# Side-chain swaps in a nanobody against a RelE/ParE family toxin

The target is a type II toxin-antitoxin system RelE/ParE family toxin from Collinsella.

Target sequence: MRSVVYADNFADNVAAIYSHRVLSLLDRRLAAIESHPFIGNPNVRPSLTERFGPTLRTFPVPPYTIVYRYDDERDRLEFLSLPYDHSVW

Starting nanobody, numbered sequentially along the chain: QWQLVESGGGLVQAGGSLRLSCTASGFTFSDNKVGWYRQTAGNEREWVAFIFRTGLTIYADSVKGRFTISRDNAKNTVYLQMNSLKPEDTAVYYCATDDEQESLVSDVYGYWGQGTPVTVSS

Co-folded model of the target and the binder:
């Protein structure tokens, strides 16, 4: 069974979202990633790799972006950050 | 008929604990996000906690570390475990959810329970 972990920073980012519609879109994207971890973009900025380590993927939830890692060998999915568009991601 | 029924409220002394339950009938929680809200007289409902269909949980700052939201899909029930209760937690507690199609077209939840009152005495 796939192991799923939400970093504290990710959870804090989500808790700051006021829009019910954005939260609903996020809910769908999280479920989609959990089912198909490879759907996110693996070409990530070096600044993200420096901050969170290797094997990152991103997937948009406008105006935010999900930053996550999938370890295929361990079948482990880790949600790391949800930066606002054009921020430090 | 789609219904949400809250239970488990009551009177408790400050520092005590209660566990609230929200049971759905006519639909299943497994494909929905669920939130807990609370309301005092004369005020708007205040968000308390949220659980995503994937199991991600988030909390309002005022309850973080004291309250835990959880889901039991086999029982079609969402819980709110409330520990270290304070008089400020006194409110009517509501659960709310959407079906998937309603969440795409609405800025508010489509389904709410009737509420369960919680009183925390000092």
């Amino acid at each position: 069974m796939r192991s799923v972990v939400y970093a504290d920073n990710f959870a804090d980012n989500v808790a700051a979202i006021y829009s019910h519609r954005v939260l609903s879109l996020l809910d769908r994207r999280l479920a989609a990633i959990e089912s198909h971890p490879f759907i996110g973009n693996p070409n990530v900025r070096p600044s993200l790799t420096e901050r969170f380590g290797p094997t990152l993927r991103t997937f948009p939830v406008p105006p935010y972006t999900i930053v996550y890692r999938y370890d295929d060998e361990r079948d482990r999915l880790e949600f790391l950050s949800l930066p606002y568009d054009h921020s430090v991601w | 008929q789609w219904q949400l029924v809250e239970s488990g409220g009551g009177l408790v002394q400050a520092g005590g604990s209660l566990r609230l339950s929200c049971t759905a009938s006519g639909f299943t929680f497994s494909d929905n996000k669920v939130g807990w809200y609370r309301q005092t007289a004369g005020n708007e409902r205040e968000w308390v906690a949220f659980i995503f269909r994937t199991g991600l949980t988030i909390y309002a700052d005022s309850v973080k570390g004291r309250f835990t939201i959880s889901r039991d899909n086999a029982k079609n029930t969402v819980y709110l475990q409330m520990n270290s209760l304070k008089p400020e937690d006194t409110a009517v507690y509501y659960c709310a959810t959407d079906d998937e199609q309603e969440s795409l077209v609405s800025d508010v939840y489509g389904y709410w329970g009737q509420g369960t009152p919680v009183t925390v005495s000092s």

Every structure and binding outcome here comes from computation, and none from measurement.

## 1. K33→L

Suppose the binder receives K33→L in CDR1. What happens to binding?

Predicted binding falls sharply, so the starting design remains the current lead. K33 rests against target L23, S24 and D27, whereas the mutant cannot be placed reliably. Lysine's charge or reach may matter beside the acidic D27.

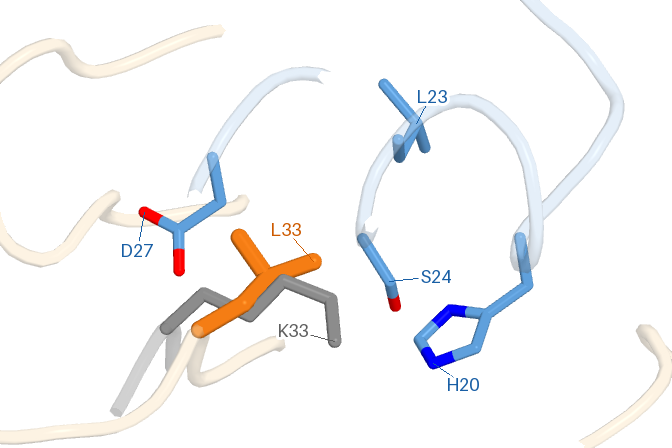
K33→L, with the old side chain in gray, the new one in orange, and target H20, L23, S24 and D27 in blue. Dashes in these pictures mark polar contacts in a single prediction; the text counts only contacts that most of the models share.

## 2. R53→S

Is the binder worse than the current lead after R53→S in CDR2?

No, it is predicted to bind better, and the swap is kept. Arginine forms a salt bridge with target D27 but sits near the positive target R28. Serine keeps the backbone hydrogen bond to D27 and adds another hydrogen bond to it, plausibly satisfying the aspartate without the repulsion.

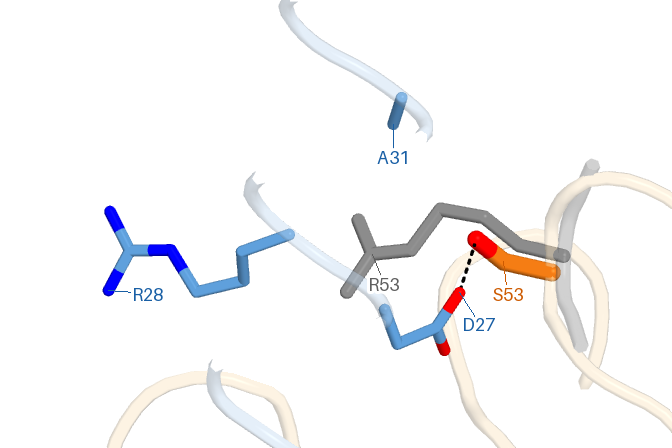
R53→S beside target D27, R28 and A31.

## 3. F52→G + Y109→I

Is F52→G + Y109→I likely to make the binder stickier?

No, it is modelled as far less sticky, and both swaps are dropped. F52 in CDR2 nestles against target V14, L23, L26 and D27, and Y109 in CDR3 meets target H20. The mutant has no dependable placement. Losing the phenyl ring probably leaves a hydrophobic gap, though neither swap is isolated.

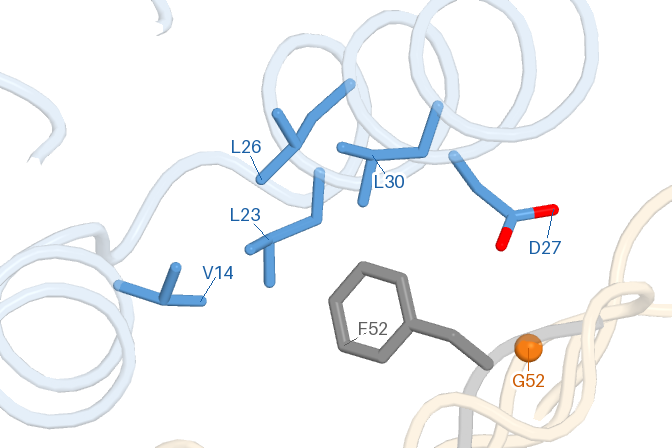
F52→G with target V14, L23, L26, D27 and L30.

## 4. T54→I + D107→E

Does T54→I + D107→E weaken or strengthen the binder's grip?

Neither: the predicted grip is essentially unchanged, and the current lead stays. In CDR2, I54 extends threonine's packing to target Y6 and E34. In CDR3, E107 gains a salt bridge to target R21. Binder E100 loses its bridge to target R28, however, so gains and losses may cancel.

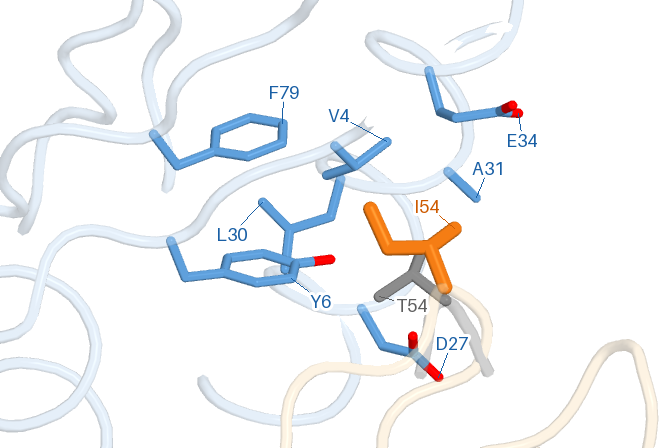
T54→I among target residues including Y6, L30, A31 and E34.

## 5. F52→H + S106→R

Is there any reason to worry about binding with F52→H + S106→R?

Yes, binding is predicted to worsen greatly, and the pair is rejected. The binder sits differently, with H52 hydrogen-bonding to target D27 and R106 in CDR3 bonding to the target backbone at A15 and I17. These polar contacts apparently cannot replace F52's hydrophobic packing, although either swap could contribute.

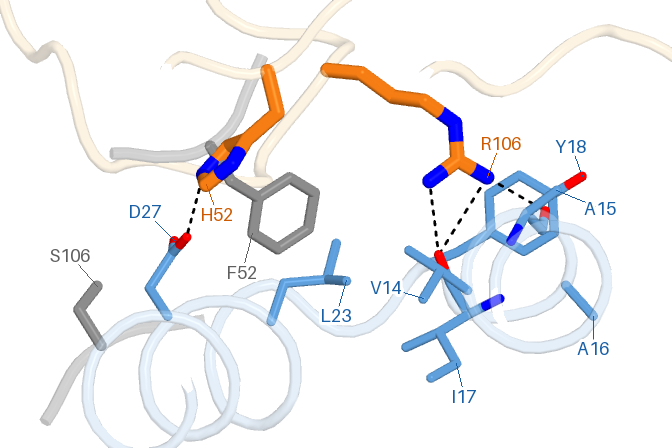
F52→H + S106→R with target residues including V14, A15, I17, L23 and D27.

## 6. V108→K

True or false: V108→K in CDR3 makes the binder weaker.

False; its predicted binding barely shifts, and valine stays. Both side chains only graze target H20, which may explain why the added charge matters so little.

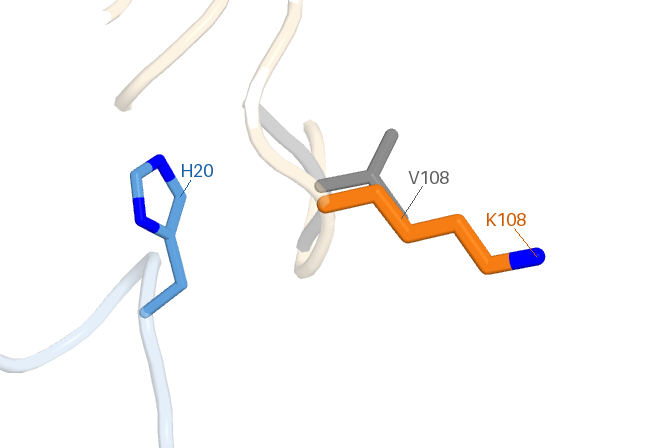
V108→K next to target H20.

## 7. L56→F

What happens to binding if L56→F is introduced in CDR2?

Predicted binding increases, and this mutant becomes the current lead. Leucine touches target Y6 and V14, while phenylalanine also reaches F10 and A11. The larger ring seems to cover this aromatic, hydrophobic patch more fully.

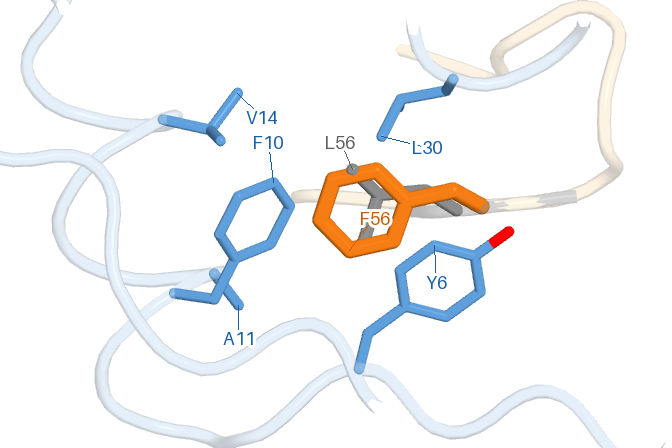
L56→F with target Y6, F10, A11, V14 and L30.

## 8. K33→W

Does K33→W make a worse binder than the current lead?

Yes, it is predicted to bind far worse, so lysine stays. K33 lies against target L23 and has a backbone hydrogen bond with target D27. With tryptophan, no convincing arrangement emerges. A rigid, uncharged ring is presumably a poor substitute for a flexible, positive chain.

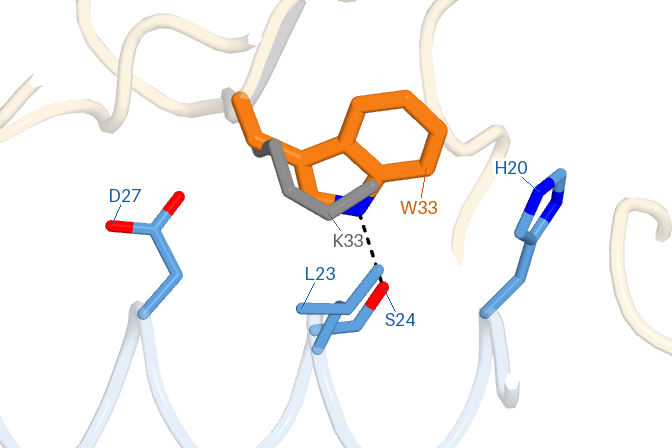
K33→W beside target H20, L23, S24 and D27.

## 9. F50→L

Is F50→L in CDR2 likely to make the binder stickier?

Yes, it is predicted to be stickier, and the swap is carried forward. Phenylalanine presses on target L23, which leucine only brushes, while binder K33 gains a hydrogen bond to target H20. Leucine's shape may let its neighbours settle, but the contacts do not clearly explain the gain.

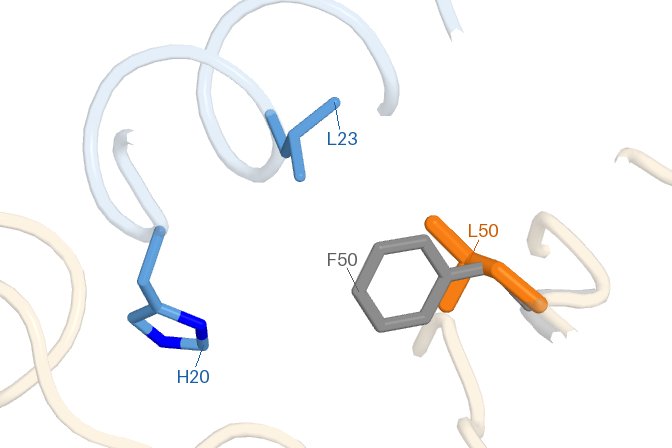
F50→L near target H20 and L23.

## 10. G110→I

Does G110→I in CDR3 loosen or tighten the grip?

Neither, as the computed grip stays about the same, and the swap is not kept. Glycine has no consistent contact, while isoleucine reaches target H20. That gain may be offset by the loss of binder K33's hydrogen bond to H20 and binder E100's salt bridge to target R28.

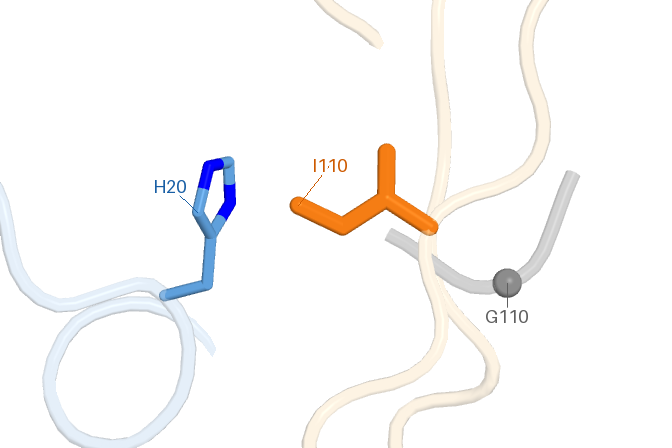
G110→I next to target H20.

## 11. T54→I + G110→I

Should T54→I + G110→I raise concern about binding?

No, it is expected to enhance binding, and both swaps join the current lead. I54 trades threonine's hydrogen bond to target Y6 for packing against that ring, and still touches target L30, A31 and E34. I110 again meets target H20.

G110→I alone changes little, so I54 appears to make the difference here. Yet I54 brings no net gain alongside E107 in mutant 4, so its benefit may depend on the other residues present.

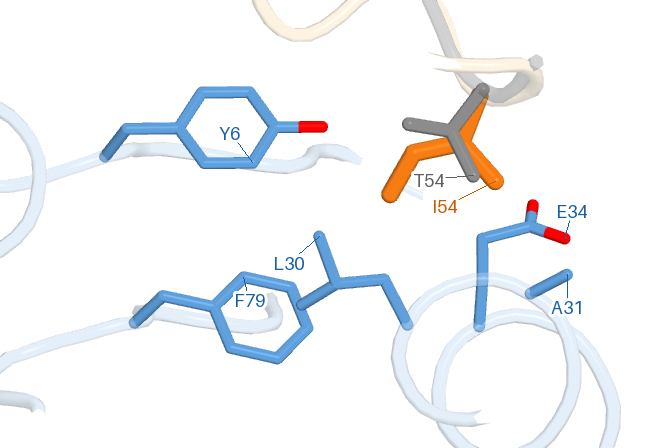
T54→I with target Y6, L30, A31, E34 and F79.

## 12. K33→L + S53→T

True or false: K33→L + S53→T weakens the binder.

True, it is predicted to become much weaker, and neither swap is kept. T53 preserves serine's hydrogen bonds to target D27. L33 touches target L23 and D27 but loses lysine's hydrogen bonds with S24 and D27. Together with mutant 1, this points to position 33 as the likelier cause.

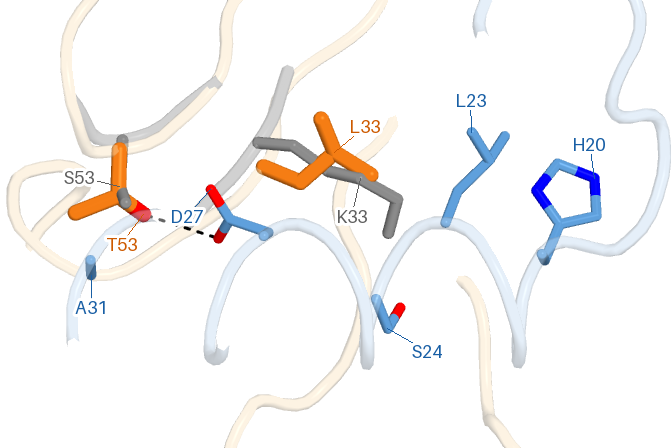
K33→L + S53→T with target H20, L23, S24, D27 and A31.

## 13. L50→I

Suppose the binder receives L50→I. How does binding respond?

Predicted binding decreases, so leucine stays. In the current lead, L50 sits against target L23, which isoleucine scarcely reaches. Binder F52 also loses its contact with target L30. Branching closer to the backbone may fit less well here, even at the same size.

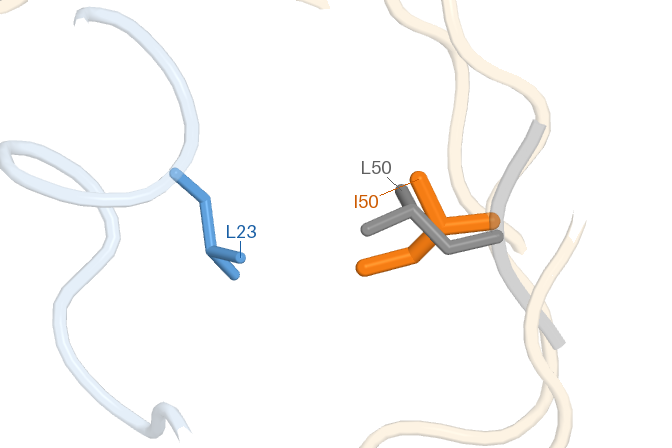
L50→I beside target L23.

## 14. N32→R + V108→N

Is the binder worse than the current lead after N32→R + V108→N?

Yes, it is modelled as binding worse, and the pair is dropped. Position 32 in CDR1 only skims target D27 either way. V108 now lies against target H20 and R21, and asparagine gives up both contacts. Binder D31 and E100 also lose contacts with target R28. The cost cannot be assigned to one swap.

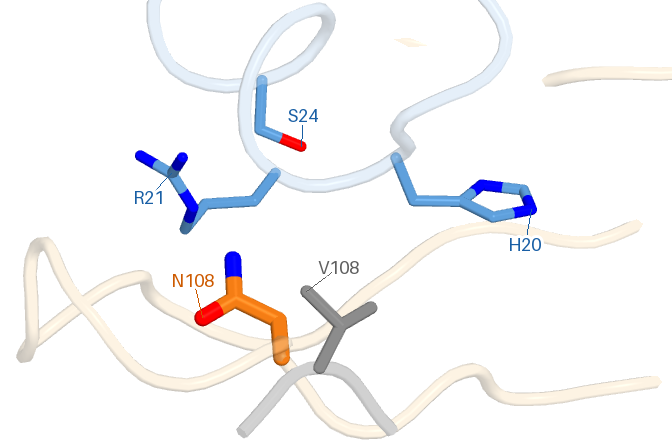
V108→N with target H20, R21 and S24.

## 15. K33→F

Is K33→F likely to make the binder stickier?

No, it is predicted to be far less sticky, and the current lead stands. Phenylalanine leans on target L23 and D27, but lysine's hydrogen bonds with S24 and D27 disappear, as does binder E100's packing. Nonpolar contact alone seems insufficient here.

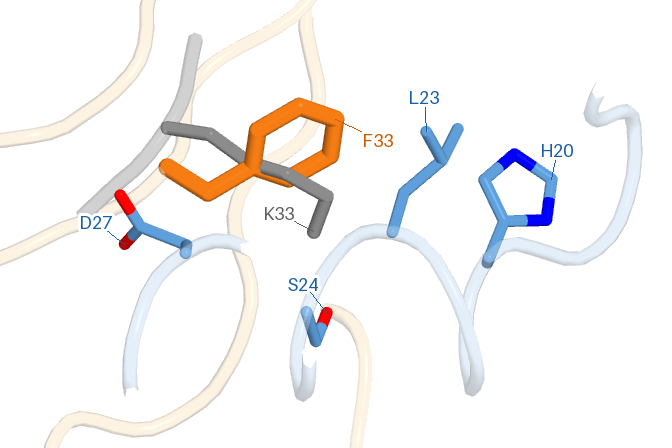
K33→F near target H20, L23, S24 and D27.

## 16. F52→T

Does F52→T weaken or strengthen the grip?

It greatly weakens the predicted grip, so phenylalanine stays. F52 spans target V14, L26, D27 and L30, while the mutant finds no trustworthy binding position. This single swap shows the importance of F52 in the models, and threonine is probably too small and polar to replace it.

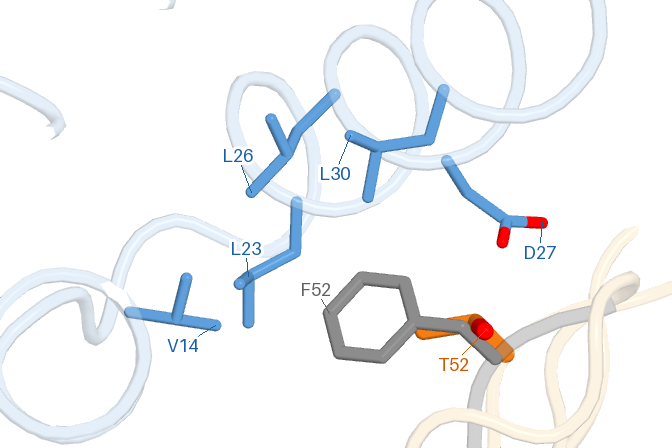
F52→T with target V14, L23, L26, D27 and L30.

## 17. K33→L

Is K33→L a worry for binding when made alone in the current lead?

Yes, binding is predicted to worsen sharply, and lysine is retained. Leucine keeps the contact with target L23 and the backbone hydrogen bond with target D27, but loses hold of target S24. New contacts elsewhere do not compensate, again suggesting that lysine's charged, hydrogen-bonding tip matters.

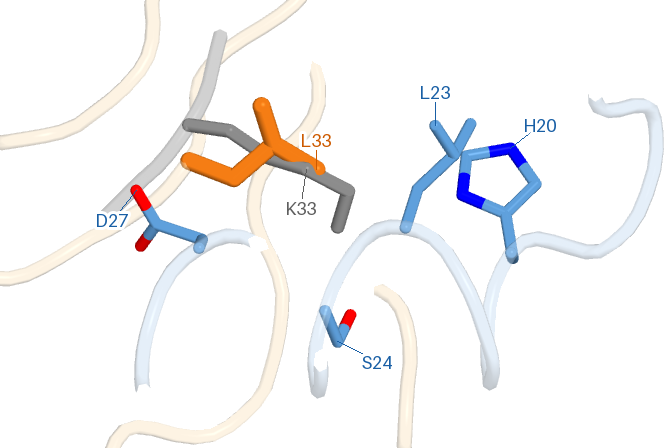
K33→L beside target H20, L23, S24 and D27.

## The overall best design

Mutant 11 ranks highest and is predicted to bind far better than the start, with a confidently modelled interface. It carries F50→L + R53→S + T54→I + L56→F + G110→I.

Final sequence: QWQLVESGGGLVQAGGSLRLSCTASGFTFSDNKVGWYRQTAGNEREWVALIFSIGFTIYADSVKGRFTISRDNAKNTVYLQMNSLKPEDTAVYYCATDDEQESLVSDVYIYWGQGTPVTVSS

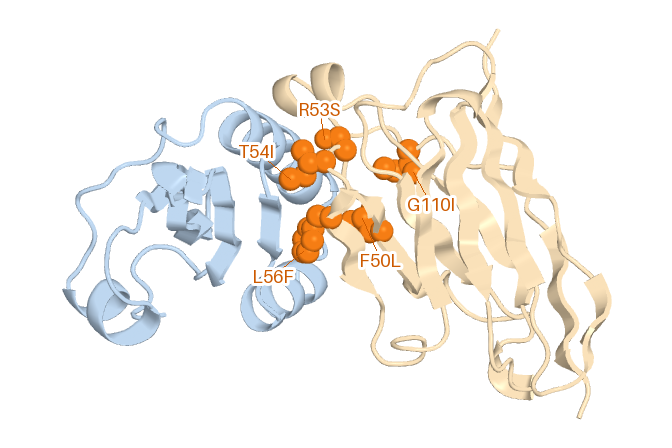
The final complex, with the target in pale blue, the binder in pale orange and the side chains that differ from the start as orange spheres.

## What this target wants from a binder

The predictions favor a largely hydrophobic CDR2 laid across the target's helices. Binder F52 covers target V14, L26 and L30, and a second aromatic ring at binder position 56 covers target Y6, F10, A11 and V14, with binder I58 alongside. Leucine suits binder position 50 better than phenylalanine or isoleucine. Isoleucines at 54 and 110 help as a pair, reaching target Y6 and H20 respectively.

Around target S24 and D27, the predictions favor polar partners: lysine at binder position 33 and a small, neutral hydrogen-bonding residue such as serine at 53.

They argue against hydrophobic replacements for binder K33, small or polar replacements for binder F52, and arginine at 53 beside target R28. In these models, extra contacts elsewhere never make up for losing the binder's K33 or F52.